Engineer: The target is a TlpA family protein disulfide reductase.

Target sequence: MIVNQSDKQKNFTQIRKTIAYKFTLILFMNALFLAGCSQNGEFMLMNGEKRSLDDYQGSWVVVNFWAEWCAPCLEEVPELNKIHGTSADQPIQVIGVSFDPLENQQITAIINKWKIKYPVMASDPVPILPFGLPAQLPTNYLINPQGEVVEKLIGKQSAETILKAIGRTKNKN

Starting minibinder sequence: QVRFSEEALRDFYAIRDLVRRVRENPSREELEEYLRIVDEWLRKYRRIRRRGGLSPQEAMETEQAIKRSEYVRDKILRKLREL

A model of the two together, with the target as the first chain:
């Protein structure tokens, strides 16, 4: 049952990290820290755009896990619609992620039926994120403008509870 | 909110991992092995559903395991047709 591809990929990743480390040291001596601690997220949005969480630096990002069968997830959508594209100290972006691996046609149907107004990730290719599948739904991951995951909000949220989470995490020292 | 058991999460991760492997251009032999694995999962989950007596959480977890397994099965079959 177990396919040993993860070991081969780990070896490949280690070689690439070594090469990247050497190049980072050279650039550090001569220029800006462009290849610093970037998040390694990679995903496709339903509009066809390829993105990473690094593309959202300068904004608060709420990554929302939902499922079609999850009633409180549906109830959360109007609140997420309210906060998407607004601002606290920085802009706020919401990105939906289906907990279930769905075909694009299924995701499009749900977006239309639920009246989701914020971007949603495609399930294929599988999103690469700095966090795994949540143990509960809905779950919202809050990412600060520096690209750090600063909070995991378990359960249904409102625009107000998300703004409160932003307020308490932006002032952490 | 809806909470998943550790067993269900382990199954969901295994299914998600198999979706990733199907994308990595497996051989026909590998795809046929993946299909056998998924059919085994489906037989298990469908048997659990037929027995009944499930709590609401168990019923939801079983339905999700079936849906996720059916998703990856359709991906495998599509890949086999392309070979």
């Amino acid at each position: 049952m177990i396919v040993n591809q993860s070991d081969k990929q780990k070896n490949f990743t280690q070689i690439r990290k070594t090469i990247a480390y050497k190049f980072t040291l050279i650039l550090f001596m001569n220029a800006l820290f462009l290849a610093g601690c970037s998040q390694n997220g990679e995903f496709m949005l339903m509009n066809g755009e390829k993105r990473s969480l690094d593309d959202y630096q300068g904004s608060w990002v709420v990554v929302n896990f939902w499922a079609e069968w999850c009633a409180p997830c549906l109830e959360e959508v109007p609140e997420l619609n309210k906060i998407h594209g607004t601002s606290a100290d920085q802009p706020i972006q919401v990105i939906g992620v289906s907990f279930d691996p769905l075909e694009n046609q299924q995701i499009t149907a749900i977006i239309n039926k639920w009246k989701i107004k914020y971007p949603v990730m495609a399930s294929d290719p599988v999103p690469i994120l700095p966090f795994g599948l949540p143990a509960q739904l809905p779950t919202n991951y809050l990412i600060n403008p520096q690209g750090e995951v600063v909070e995991k909000l378990i359960g249904k949220q409102s625009a107000e509870t998300i703004l409160k989470a932003i307020g308490r995490t932006k002032n952490k020292n | 909110q809806v909470r998943f058991s550790e067993e269900a999460l382990r199954d969901f991760y295994a299914i998600r991992d198999l979706v990733r492997r199907v994308r990595e251009n497996p051989s026909r032999e590998e795809l046929e092995e993946y299909l056998r694995i998924v059919d085994e999962w489906l037989r298990k989950y469908r048997r659990i559903r037929r027995r009944g007596g499930l709590s609401p959480q168990e019923a939801m977890e079983t339905e999700q395991a079936i849906k996720r397994s059916e998703y990856v099965r359709d991906k495998i079959l599509r890949k086999l047709r392309e070979l």

Analyst: Every structure and outcome here comes from computational prediction, with no binding measurements behind it.

Engineer: The first round is Gln64→Trp in the binder's helix 3. The glutamine lies against the target's Trp69 and hydrogen-bonds to it. What happens?

Analyst: The mutation is expected to hurt, so Gln64 stays. The variant cannot be placed reliably on the target. A bulky indole may crowd Trp69 while sacrificing the hydrogen bond.

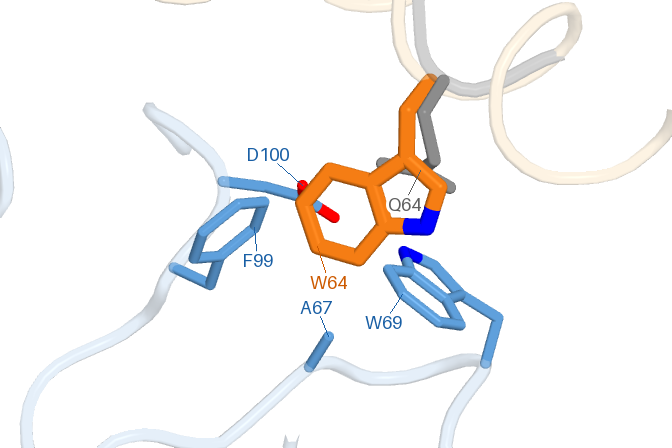
Gln64→Trp laid onto the earlier pose near target Trp69 and Phe99, with the old side chain gray, the new one orange and target residues blue. Only one of the repeated predictions is pictured each time, with dashes for its possible hydrogen bonds; the text counts only contacts that most of the models share.

Engineer: What about Leu9→Tyr in helix 1, where leucine touches the target's Ala135?

Analyst: That is expected to be a weaker binder. Its placement is uncertain, but tyrosine's large, polar-tipped ring may suit this spot less than a compact hydrocarbon.

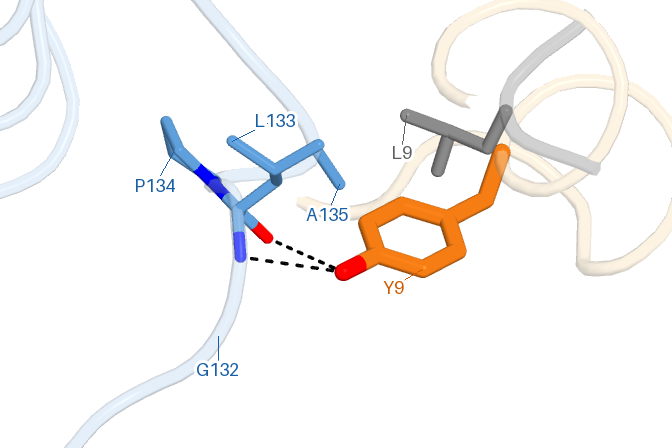
Leu9→Tyr beside target Leu133, Pro134 and Ala135.

Engineer: Val19, also in helix 1, only grazes the target's Val126. How does Val19→Ile fare?

Analyst: Predicted binding is about the same, and valine stays. Isoleucine reaches the target's Pro101, apparently without adding enough to matter.

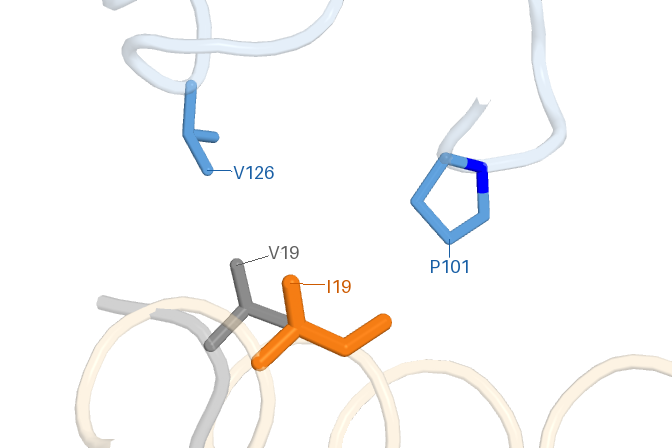
Val19→Ile with target Pro101 and Val126.

Engineer: Lys75 in helix 3 forms salt bridges with the target's Glu103 and Asp124. What does Lys75→Glu do?

Analyst: It is expected to hurt. No dependable pose emerges, but reversing the charge probably turns attraction to those carboxylates into repulsion.

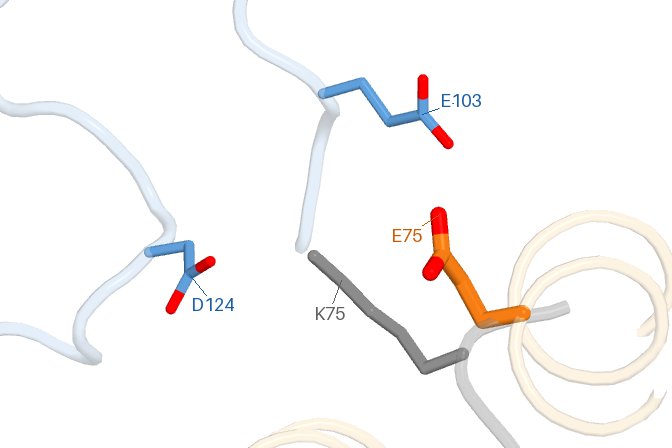
Lys75→Glu with target Glu103 and Asp124.

Engineer: In the binder's opening loop, Val2 touches the target's Trp69 and makes a backbone-to-backbone hydrogen bond with its Leu137. And Val2→Ile?

Analyst: No real change is expected, so it is not kept. Isoleucine preserves both interactions and also meets the target's Cys70. Both side chains branch at the beta carbon, which may make them interchangeable here.

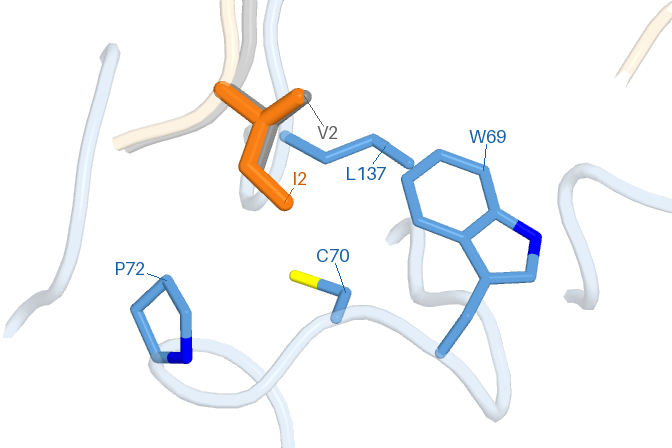
Val2→Ile among target Trp69, Cys70 and Leu137.

Engineer: Next door, Gln1 hydrogen-bonds to the target's Gln136 and rests on its Gly155. What comes of Gln1→Asp?

Analyst: It is expected to make little difference, and glutamine stays. The variant's pose is too uncertain for contacts to explain why.

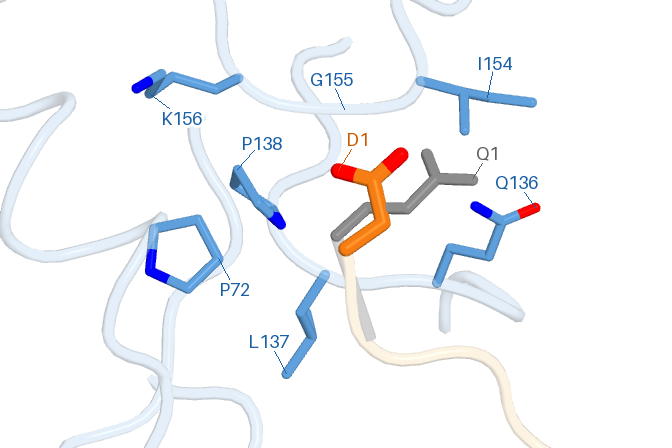
Gln1→Asp near target Gln136, Gly155 and Lys156.

Engineer: Back to the valine contacting the target's Trp69 and Leu137: what about Val2→Met?

Analyst: This is expected to be a weaker binder, with no trustworthy placement. Flexible methionine may hold the backbone against Leu137 less well than beta-branched valine or isoleucine, which favor extended conformations.

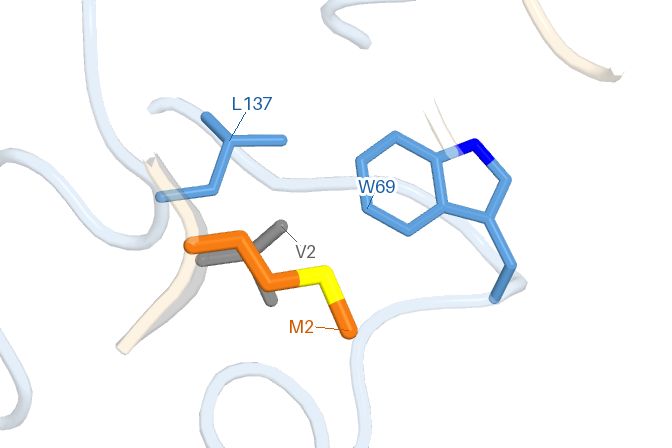
Val2→Met beside target Trp69 and Leu137.

Engineer: Phe12 in helix 1 sits against the target's Phe99. How does Phe12→Leu turn out?

Analyst: It is expected to hurt. Leucine's forked shape might fit awkwardly, but without a reliable pose the cause remains open.

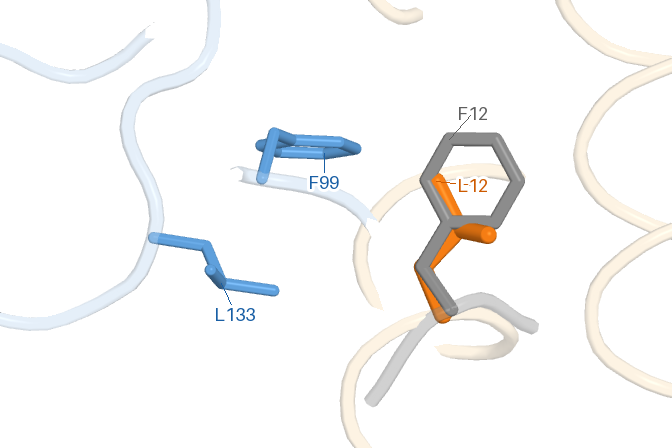
Phe12→Leu with target Phe99 and Leu133.

Engineer: Tyr71 in helix 3 lies along the target's Pro101, Leu102 and Glu103. What does Tyr71→Phe do?

Analyst: It is expected to help, giving a new best design so far. The ring stays on Pro101 and now touches the target's Ser123 and Asp124. Removing the hydroxyl may lower the cost of burying the ring while preserving its packing against proline.

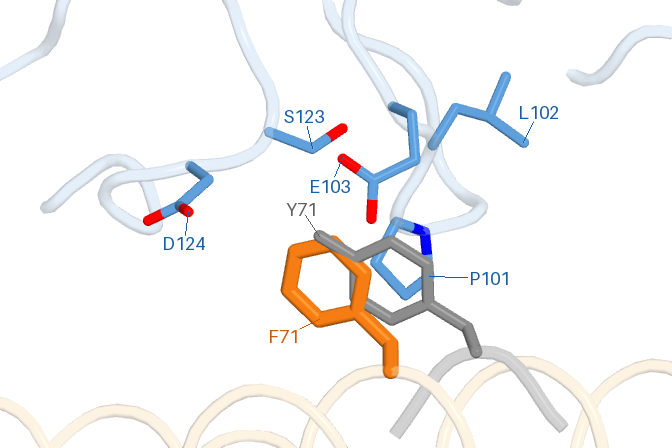
Tyr71→Phe among target Pro101, Glu103, Ser123 and Asp124.

Engineer: On that design, how about Phe12→Tyr, at the ring touching the target's Phe99?

Analyst: A weaker binder is expected, so the mutation is dropped. Its contacts are unclear, though the hydroxyl may add unwelcome length and polarity beside a hydrophobic patch.

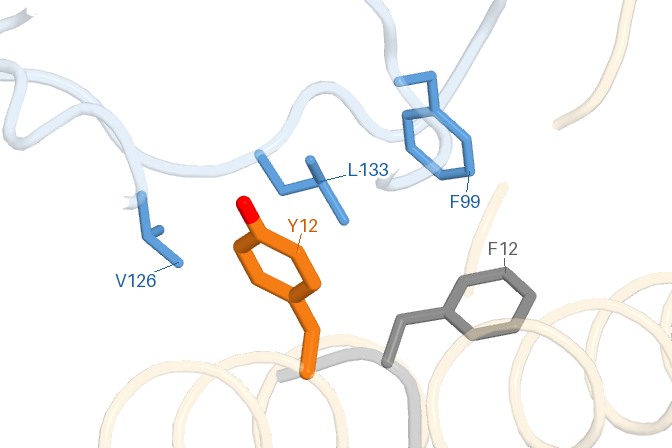
Phe12→Tyr near target Phe99, Val126 and Leu133.

Engineer: The binder's Val19 now rests against the target's Val126. What happens with Val19→Met?

Analyst: That is expected to be a much stronger binder, and it becomes the best design so far. Methionine touches both Pro101 and Val126 on the target, suggesting that its length spans a patch that valine and isoleucine only partly cover. Elsewhere, binder Arg16 gains a hydrogen bond to the backbone of target Pro127, and binder Arg78 gains a salt bridge with target Glu103.

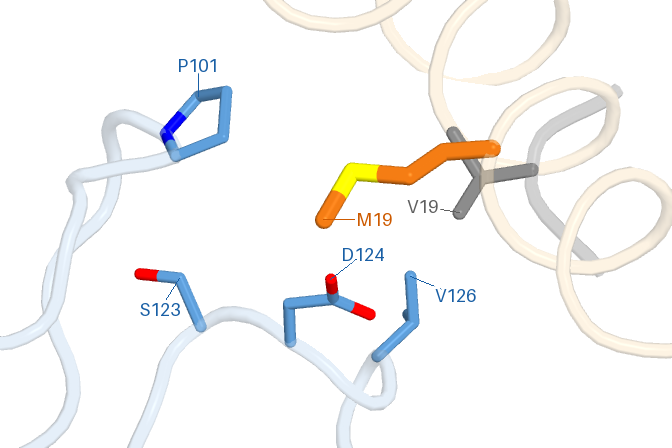
Val19→Met with target Pro101, Asp124 and Val126.

Engineer: In this design, Phe71 contacts the target's Pro101, Leu102 and Glu103. What about Phe71→Lys?

Analyst: It is expected to hurt badly, so Phe71 stays. The variant has no convincing pose. Losing the flat ring against Pro101 probably costs more than any attraction to Glu103 could repay.

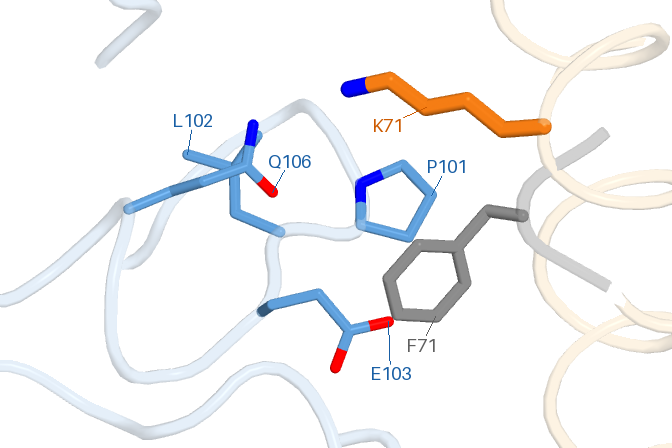
Phe71→Lys beside target Pro101, Leu102 and Glu103.

Engineer: The binder's Phe12 currently touches the target's Phe99 and Leu133. How does Phe12→Ala fare?

Analyst: It is expected to be a stronger binder and is carried forward. Alanine still meets Phe99 but no longer Leu133, and binder Gln1 loses its hydrogen bond to target Gln136. Those losses do not explain the gain. Perhaps a small side chain lets the helix settle better than phenylalanine, leucine or tyrosine does, although the last two appear only in designs without Met19.

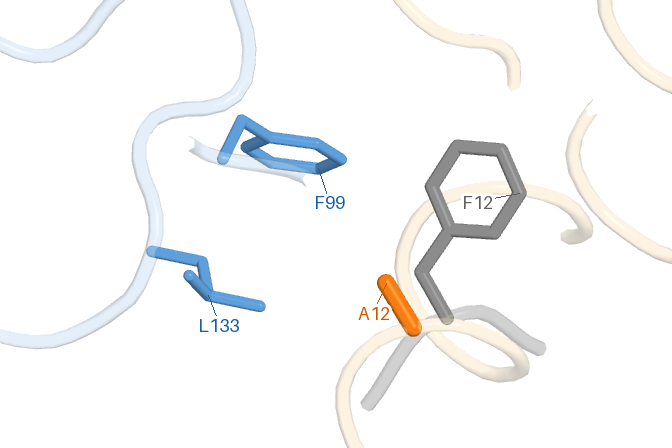
Phe12→Ala near target Phe99 and Leu133, with the old binder laid onto the new pose.

Engineer: Gln1 now touches the target's Gly155 and hydrogen-bonds to the backbone of its Lys156. And Gln1→Met?

Analyst: Predicted binding is essentially unchanged, so glutamine remains. Methionine lies against the target's Gln136 and Gly155 without that bond, and binder Arg3 loses its hydrogen bond to Gln136. With aspartate also neutral, this chain end seems tolerant.

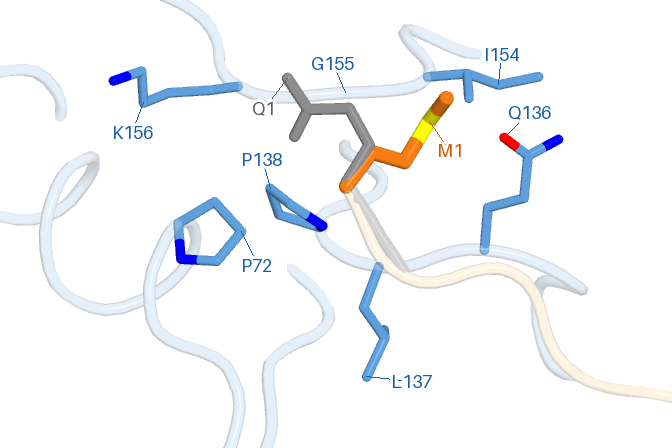
Gln1→Met near target Gln136, Gly155 and Lys156.

Engineer: Leu9 now nestles against the target's Phe99 and Ala135. What does Leu9→Arg do?

Analyst: It is expected to hurt, and leucine stays. Arginine keeps Ala135 and hydrogen-bonds to the backbone of target Leu133, but leaves Phe99. Binder Arg16 switches its hydrogen bond from the target's Pro127 backbone to that of Phe99, and binder Arg3 loses its bond to target Gln136. As with tyrosine, a larger, more polar residue seems a poor substitute for leucine's hydrophobic fit.

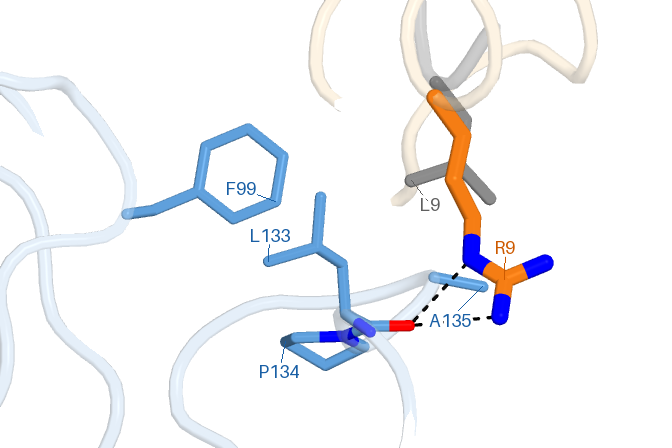
Leu9→Arg among target Phe99, Leu133 and Ala135.

Engineer: Ala8 in helix 1 has no consistent contact with the target. What about Ala8→Met?

Analyst: It is expected to be neutral and is not adopted. Methionine just brushes the target's Trp69 and Phe99, while binder Tyr13 loses contact with target Gly132. Such marginal changes probably amount to little.

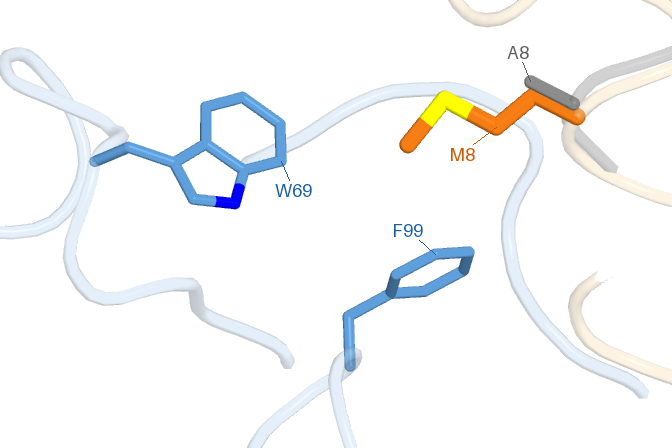
Ala8→Met beside target Trp69 and Phe99.

Engineer: Which design comes out best overall?

Analyst: The one carrying Tyr71→Phe, Val19→Met and Phe12→Ala. It is expected to be a much stronger binder than the start, and its interface is predicted with confidence.

Final sequence: QVRFSEEALRDAYAIRDLMRRVRENPSREELEEYLRIVDEWLRKYRRIRRRGGLSPQEAMETEQAIKRSEFVRDKILRKLREL

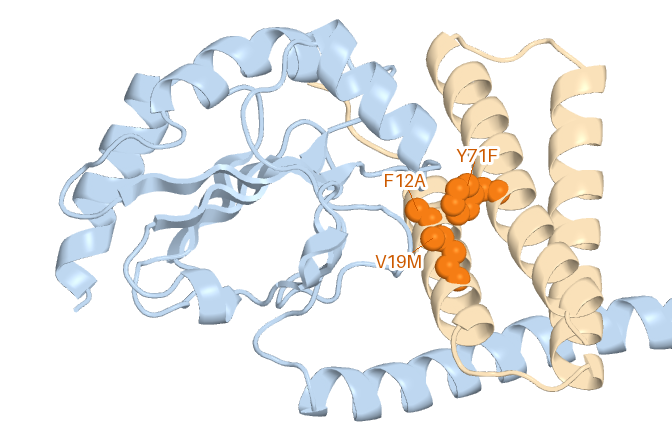
The final complex, with the target pale blue, the binder pale orange and the mutated side chains Ala12, Met19 and Phe71 as orange spheres.

Engineer: So what does this target want from a binder?

Analyst: The predictions favor well-fitted hydrophobic side chains against its loops. On the binder, that means long, flexible Met19 across target Pro101 and Val126, the plain ring of Phe71 on Pro101, Leu9 against target Phe99 and Ala135, and small Ala12 beside Phe99.

They also favor a beta-branched residue at binder position 2. Along with binder Phe4, it covers target Trp69, and their backbones pair with target Leu137 and Ala135, respectively.

Positive charge suits the target's acidic patch. Binder Lys75 pairs with Glu103 and Asp124, joined in the model by binder Arg23, Arg68 and Arg78 at target Asp124, Asp100 and Glu103, though no mutation probes those arginines or Phe4.

The predictions disfavor glutamate at binder position 75, lysine at 71, tryptophan at 64, methionine at 2, bulk at 12 and large polar residues at 9. The mutations at 1 and 8 make little difference, and an added contact alone does not ensure better predicted binding.